User: The target is a bacterial methylated-DNA-[protein]-cysteine S-methyltransferase DNA binding domain-containing protein.

Target sequence: MPKIDRKFKDMVYYFVFQIPEGRVMTYGQLATLCGYPRAARAVGQIAHFGPIDLPWHRVVNKKGGLAATFSFGGLEGQRKLLEQEGIDIVDNRINNLEEYLWQPINYR

Starting nanobody, numbered sequentially along the chain: QLQLVESGGGLVQAGGSLRLSCTASGSTWVMGWFRQGPGKEREFVAVIAVSSGRTYYVDSVKGRFTISRDNAKNTLYLQMNSLKSEDTAVYYCAATLNPYVLEIYWGKGTRVTVSS

In silico complex, binder last:
């Protein structure tokens, strides 16, 4: 397995929990937020094997694409959950991704 | 500048219970508990969304620990039941102030020791 330390995984969990209903983040945004901007693929692995009671449906790729490996019914499952939150999906991709991105600004 | 002050740590026998508190000096968006056991890295335990009351727990504490909040007092609680020696740690309160700035604020920690 690729190196995923517990601290990084725990931070991903903590921040994924916070993604608001009707908003999404990309794997790359989460990786950056958690201090490892080049670790988007590791975030994807964390999401795939992650706990079921976190809102992993709100995590998408950089083009707004849904995950075929999404644990609750693949593309269709993720699409249904996002549409229930008012997010517009076309061809398994978020339409106008920028409208739905949760882009918090970190102030030091 | 948010300040978090934990209390309620102590010595408890295995199988026992303990309740931790954390008082925040201002409004928060999300609050949670992390812990650091002897010789280990700090690890996530539980989190609560302040407005909705929605929670998440790591598997190792599910069914034993309950996170809750008294919104009127800006106070976070962690009820810890069925304590095990592996729960021995310094417990840290954590908070995120709002959904636009995700900086984590940390308390100083409160020590929990679970003896056999």
């Amino acid at each position: 397995m690729p190196k995923i330390d517990r601290k990084f995984k725990d931070m991903v969990y903590y921040f994924v929990f916070q993604i608001p209903e009707g908003r999404v983040m990309t794997y790359g945004q989460l990786a950056t937020l958690c201090g490892y901007p080049r670790a988007a693929r590791a975030v994807g692995q964390i999401a795939h094997f992650g706990p079921i009671d976190l809102p992993w449906h709100r995590v998408v790729n950089k083009k707004g694409g849904l995950a075929a490996t999404f644990s609750f019914g693949g593309l269709e499952g993720q699409r249904k959950l996002l549409e229930q939150e008012g997010i517009d999906i076309v061809d398994n991709r978020i339409n106008n991704l920028e409208e739905y991105l949760w882009q918090p600004i970190n102030y030091r | 500048q948010l300040q978090l002050v934990e209390s309620g740590g102590g010595l408890v026998q295995a199988g026992g219970s303990l309740r931790l508190s954390c008082t925040a000096s201002g409004s928060t968006w999300v609050m949670g508990w992390f812990r650091q056991g002897p010789g280990k890295e700090r690890e996530f335990v539980a989190v609560i969304a302040v407005s909705s009351g929605r929670t998440y727990y790591v598997d190792s504490v599910k069914g034993r620990f309950t996170i809750s909040r008294d919104n009127a007092k800006n106070t976070l609680y962690l009820q810890m039941n069925s304590l095990k020696s592996e729960d021995t740690a310094v417990y840290y309160c954590a908070a995120t102030l709002n959904p636009y700035v995700l900086e984590i604020y940390w308390g100083k920690g409160t020590r929990v020791t679970v003896s056999s």

All structures and outcomes here are computed predictions, not measurements.

The first round is W29L, where the binder's W29 only grazes the target's Q18. Does the target get a stronger predicted partner?

Advisor: No, a far weaker one is predicted, so the starting nanobody remains the working design. The variant cannot be placed reliably on the target, which the tryptophan's marginal contact does not explain.

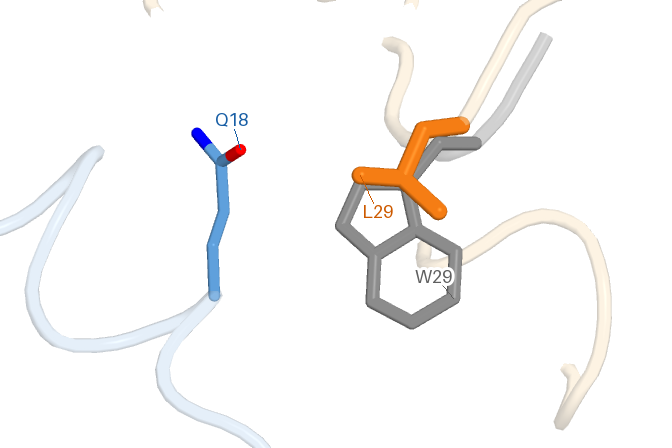
W29L near the target's Q18, with the old side chain gray, the new one orange and target residues blue. Each close-up shows one of several predicted models, with close polar atoms joined by dashes; some don't hold up in repeat predictions, and the text doesn't count them.

User: Next is V47F+Y56W. The binder's V47 rests on the target's Y14 and F17, and Y56 on Y13, F17, P51, D53 and L54. Is the predicted binder better or worse?

Advisor: Far worse, with no dependable binding mode predicted. Both side chains grow beside the target's F17, so crowding is plausible, though either substitution could be responsible.

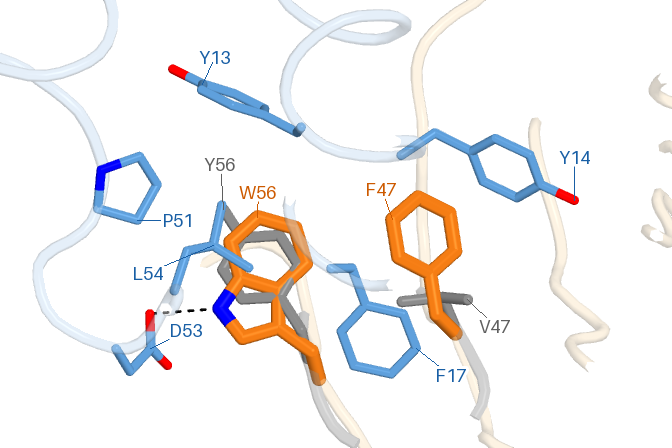
V47F+Y56W with the target's Y13, Y14, F17, P51, D53 and L54.

User: The binder's R54 lies against the target's F17 and hydrogen-bonds to its backbone, but is near the target's positive R58. Would R54M disrupt modelled binding?

Advisor: Yes, predicted binding weakens and the placement becomes uncertain. Methionine removes the like charge but cannot donate that hydrogen bond, which probably matters more.

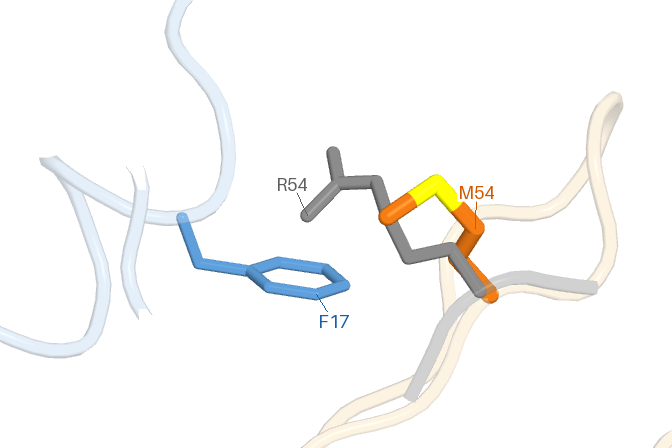
R54M beside the target's F17.

User: Is predicted binding diminished with T55F+Y56N? The binder's T55 just brushes the target's F17, while Y56 covers the patch formed by Y13, F17 and the P51 loop.

Advisor: Yes, greatly, and no convincing complex is predicted. Small, polar asparagine may leave that patch uncovered, but T55F could also contribute.

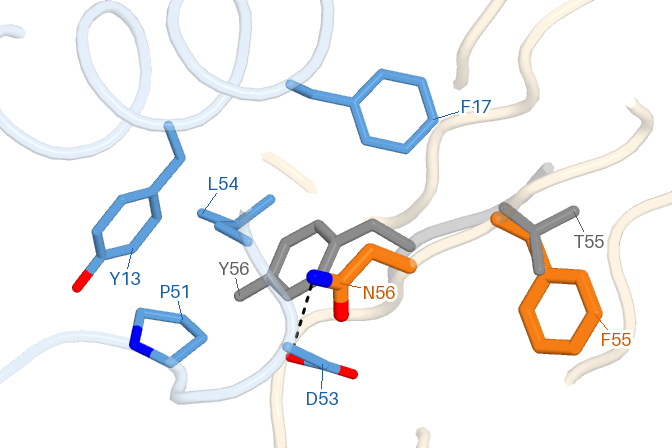
T55F+Y56N with the target's Y13, F17, P51, D53 and L54.

User: W29Y+Y56F changes the tryptophan grazing the target's Q18 and the tyrosine on that same patch. Is this expected to be a stronger partner?

Advisor: Yes, a far stronger one in the prediction, and it becomes the working design. Y29 packs against the target's Q18 and hydrogen-bonds to its backbone, while F56 keeps the tyrosine's packing partners. The new bond may help, as may a less polar ring at 56, but their effects cannot be separated.

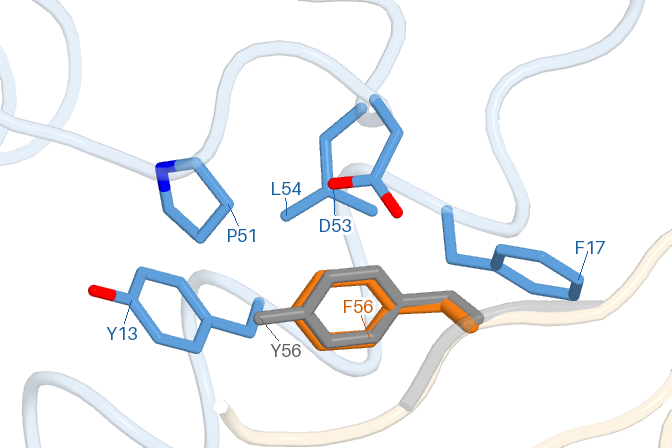
Y56F among the target's Y13, F17, P51, D53 and L54.

User: Now F56L+T96S. The binder's F56 covers that patch, and T96 hydrogen-bonds to the target's Y14 and Q18 while leaning on Q18. Better or worse, as modelled?

Advisor: A far worse predicted binder, without a reliable position on the target. Leucine lacks the flat ring, and serine keeps the hydroxyl but drops a methyl, so packing may suffer at either site.

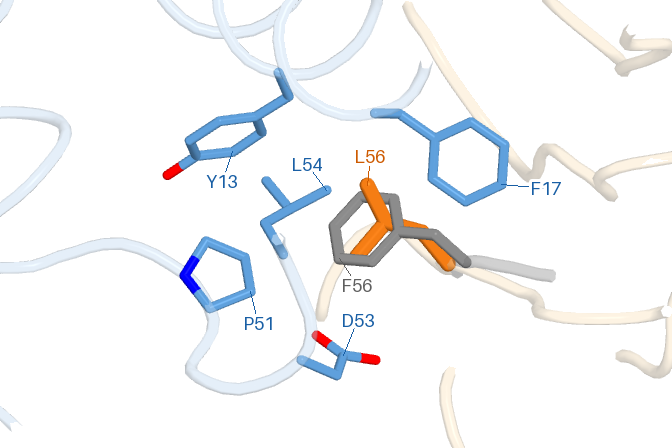
F56L with the target's Y13, F17, P51, D53 and L54.

User: The binder's V30 nestles against Y14, F17 and Q18 on a target helix. Would V30L be expected to disrupt binding?

Advisor: Yes, predicted binding is severely disrupted, leaving no trustworthy pose. Leucine is also hydrophobic but reaches farther, which suggests there is little spare room against this helix.

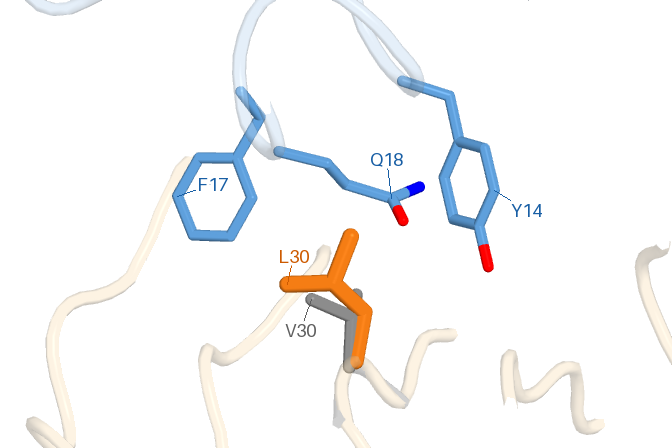
V30L laid onto the earlier design's pose, with the target's Y14, F17 and Q18.

User: The binder's Y100 shares a backbone-to-backbone hydrogen bond with the target's I105. Does Y100D diminish computed binding?

Advisor: No, predicted binding is about the same, and the working design keeps Y100. D100 makes the same bond, which needs no particular side chain. The binder's P99 stops packing against the target's W102, apparently at little cost.

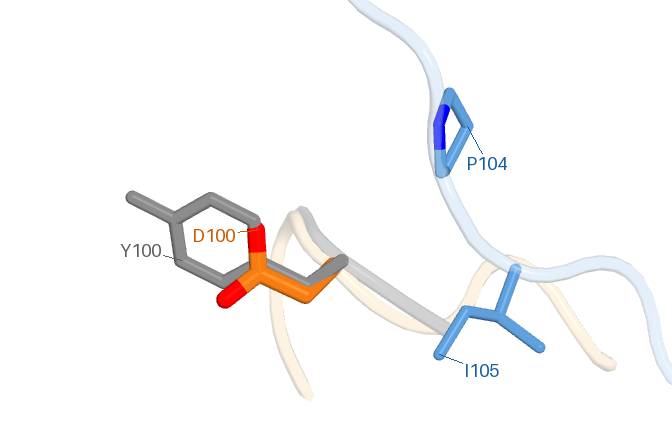
Y100D near the target's P104 and I105.

User: In the F56W+V101F round, the binder's F56 starts on its patch and V101 hardly reaches the target's I105. Is a stronger partner predicted?

Advisor: No, the prediction is a weaker one. W56 keeps the patch and adds a hydrogen bond to the target's D53, while F101 meets the target's N106. These added contacts do not explain the decline, and neither substitution can be singled out.

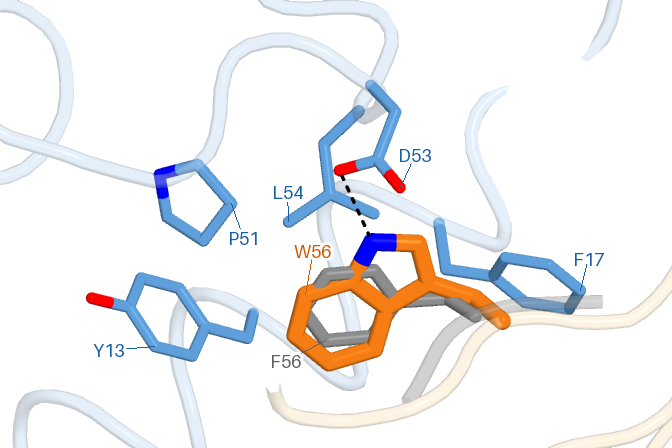
F56W with the target's Y13, F17, P51, D53 and L54.

User: F56L+L102K changes that ring again, along with the binder's L102, which touches the target's L33 and P104. Is the modelled binder better or worse?

Advisor: Far worse, with no credible complex predicted. Lysine brings a charge to a hydrophobic surface, which is probably costly, but losing the ring at 56 could matter too.

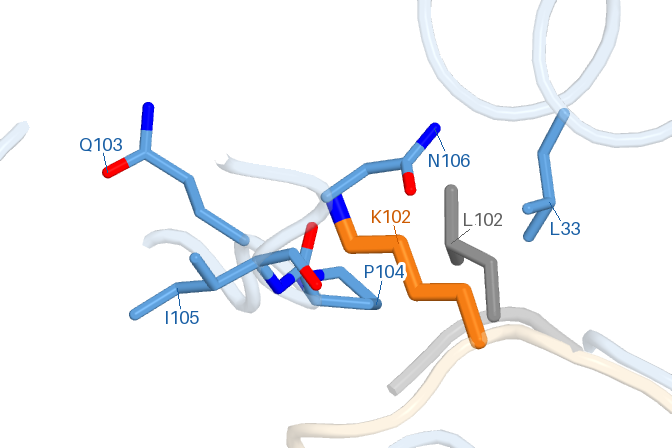
L102K laid onto the earlier design's pose, with the target's L33, Q103, P104, I105 and N106.

User: F56Y+T96E returns tyrosine to the patch and replaces the threonine bonded to the target's Y14 and Q18. Would that disrupt predicted binding?

Advisor: Yes, severely, and the modelled placement is unreliable. The starting nanobody formed an interface with Y56, so suspicion falls on the longer, charged glutamate, although the reversal may also surrender some of the earlier gain.

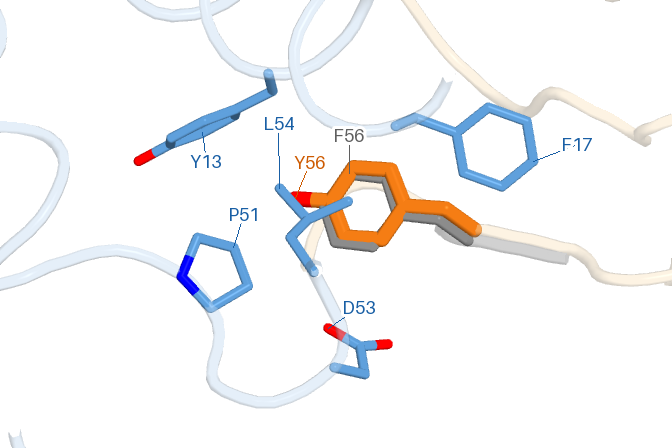
F56Y with the target's Y13, F17, P51, D53 and L54.

User: L102V shortens the binder's leucine against the target's L33 and P104. Is expected binding diminished?

Advisor: No, predicted binding is enhanced, and L102V joins the working design. V102 keeps both contacts, adds the target's F15, W102 and N106, and forms a backbone-to-backbone hydrogen bond with I105. The binder's P99 loses its packing against W102. The compact valine may let the binder's loop settle closer to the target.

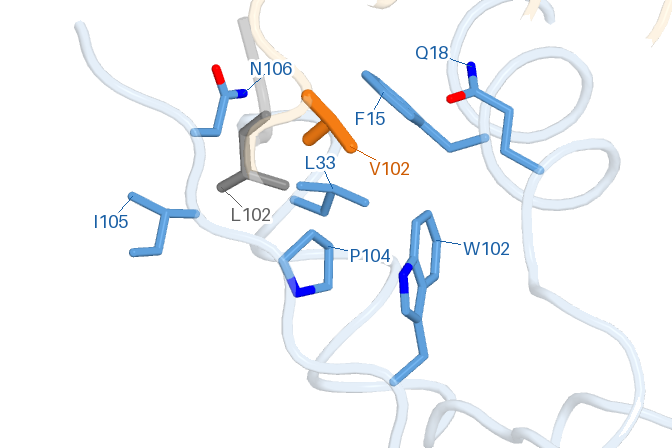
L102V among the target's F15, Q18, L33, W102, P104, I105 and N106.

User: The binder's P99 and Y100 hydrogen-bond through their backbones to the target's W102 and I105, respectively. Does P99V+Y100D make a stronger predicted partner?

Advisor: No, an equivalent one is predicted, so neither substitution is kept. Both bonds persist, and V99 adds packing against W102. This stretch seems to contribute mainly through its backbone.

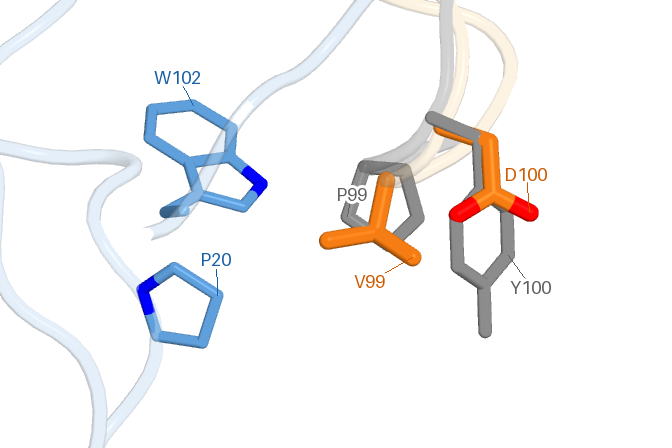
P99V+Y100D with the target's P20 and W102.

User: Next is A49I+A94I. The binder's A49 sits against the target's F17, and A94 skims Y14. Is the binding prediction better or worse?

Advisor: Far worse, and no well-defined pose is predicted. Branched isoleucine may not fit where a methyl did, either at the interface or within the nanobody itself.

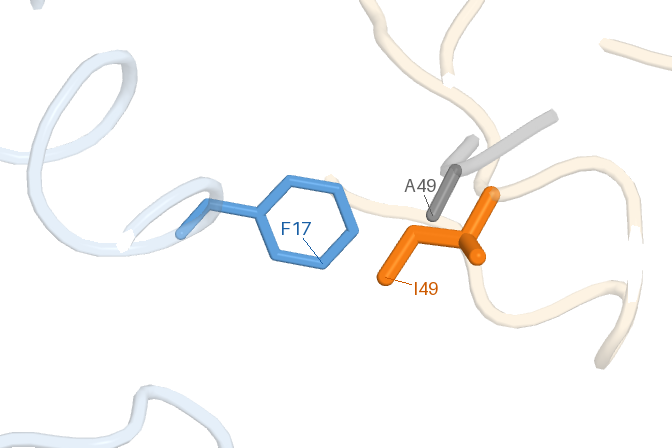
A49I beside the target's F17.

User: The binder's A95 scarcely meets the target's Y14, and P99 has its backbone bond to W102. Would A95W+P99W disrupt modelled binding?

Advisor: Yes, predicted binding falls sharply. Yet W95 still only skims Y14, and W99 keeps the bond and packs against the target's W102. The contacts offer no explanation, though two bulky rings might strain the binder's loop.

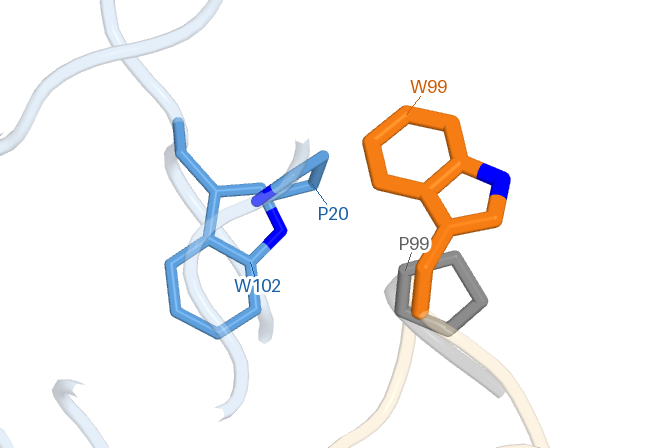
P99W with the target's P20 and W102.

User: Is computed binding diminished by R54L, which replaces the arginine that lies on the target's F17 and bonds to its backbone?

Advisor: Yes, the predicted loss is large. L54 makes no hydrogen bond and only glances off F17. Together with R54M, this suggests that a hydrophobic side chain cannot replace arginine's reach and hydrogen-bonding tip.

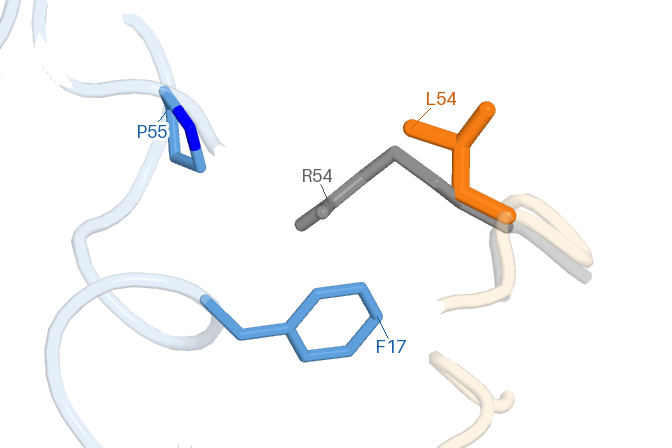
R54L with the target's F17 and P55.

User: Y100H revisits the binder residue whose backbone pairs with the target's I105. Is a stronger partner expected?

Advisor: No, a comparable one is predicted, and Y100 stays. Histidine preserves the backbone bond just as aspartate does, again implying that this side chain matters little.

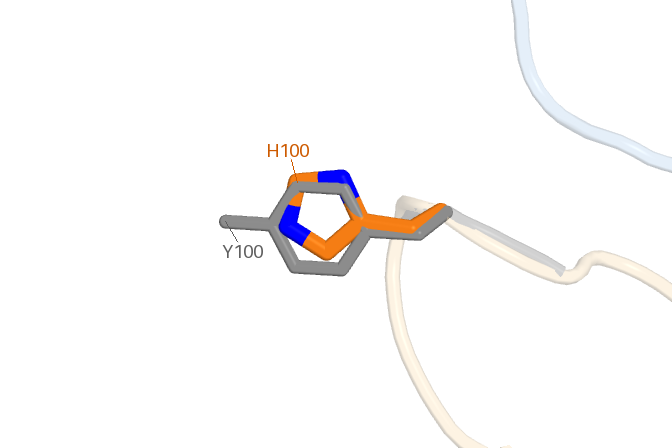
Y100H, with no target residue close enough to be drawn.

User: For V30M+A95I, the binder's V30 contacts the target's Y14, F17 and Q18, while A95 brushes Y14. Is that a better or worse predicted binder?

Advisor: A far worse one, lacking a reliable modelled pose. Methionine may overfill position 30, as leucine seems to, though the added bulk at 95 could share the blame.

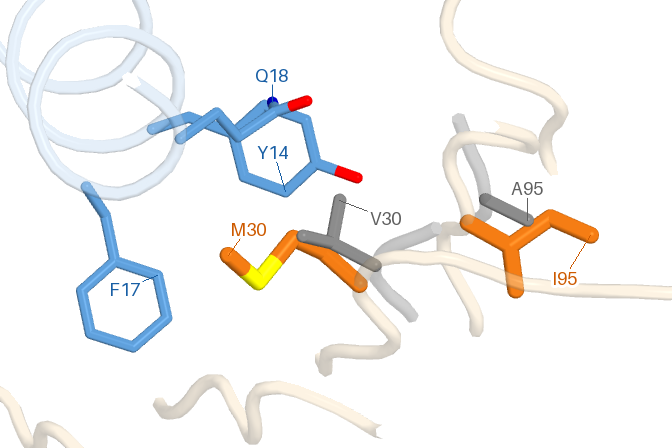
V30M+A95I with the target's Y14, F17 and Q18.

User: Would A49L, enlarging the binder's alanine against the target's F17, disrupt predicted binding?

Advisor: Yes, modelled binding is much weaker. L49 still touches F17, but the binder's F44 loses contact with the target's Y13, and V102 loses its backbone bond to I105. The extra bulk probably shifts the binder enough to loosen distant contacts.

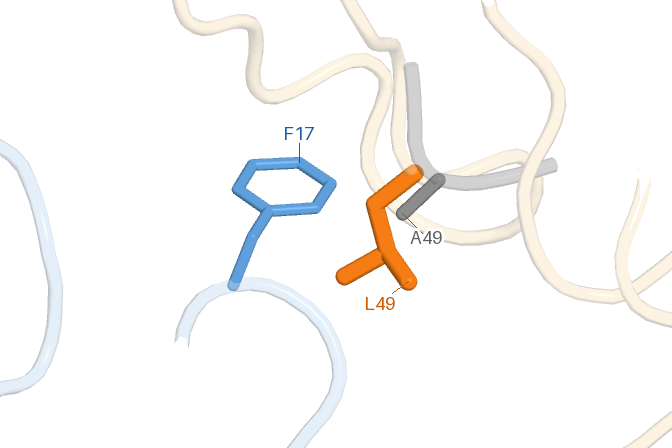
A49L beside the target's F17.

User: Which design is best overall?

Advisor: The one carrying W29Y+Y56F+L102V. It has a confidently modelled interface and is predicted to bind far better than the starting nanobody.

Final sequence: QLQLVESGGGLVQAGGSLRLSCTASGSTYVMGWFRQGPGKEREFVAVIAVSSGRTFYVDSVKGRFTISRDNAKNTLYLQMNSLKSEDTAVYYCAATLNPYVVEIYWGKGTRVTVSS

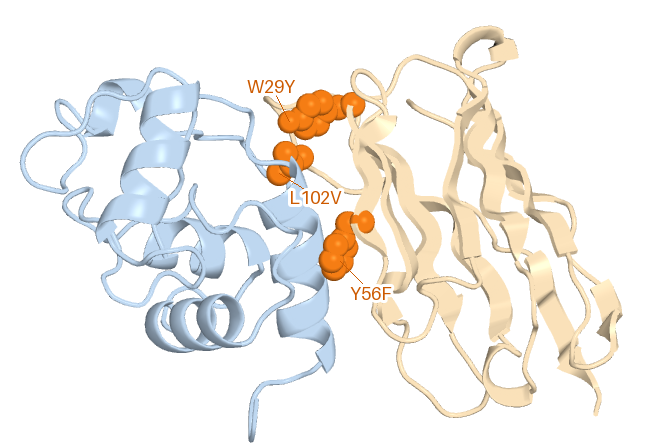
The whole final complex, with the target pale blue, the binder pale orange and side chains that differ from the start as orange spheres.

User: What does this target want from a binder?

Advisor: The predictions favor a close, largely hydrophobic fit over the target helix bearing Y13, Y14 and F17, supplied by the binder's V30, F34, F44, V47, A49, F56 and I104. They favor small side chains at 30 and 49, phenylalanine at 56 together with tyrosine at 29, and compact valine at 102 against the target's F15, L33 and W102.

Polar contacts surround that core. The binder's Y29 and R54 bond to the target's backbone at Q18 and F17, T96 bonds to Y14, and E43 and K62 form salt bridges with R6 and D53. Binder positions 99 and 100 bond through their backbones and tolerate some variety. The roles of F34, E43, F44, K62 and I104 rest on modelled contacts alone.

The predictions disfavor extra bulk at 30 or 49, leucine at 29, and hydrophobic replacements for R54. Less certainly, because the evidence comes from paired substitutions, they also disfavor tryptophan or a nonaromatic residue at 56, replacing T96, a charge at 102, and larger residues at 47, 94 or 95.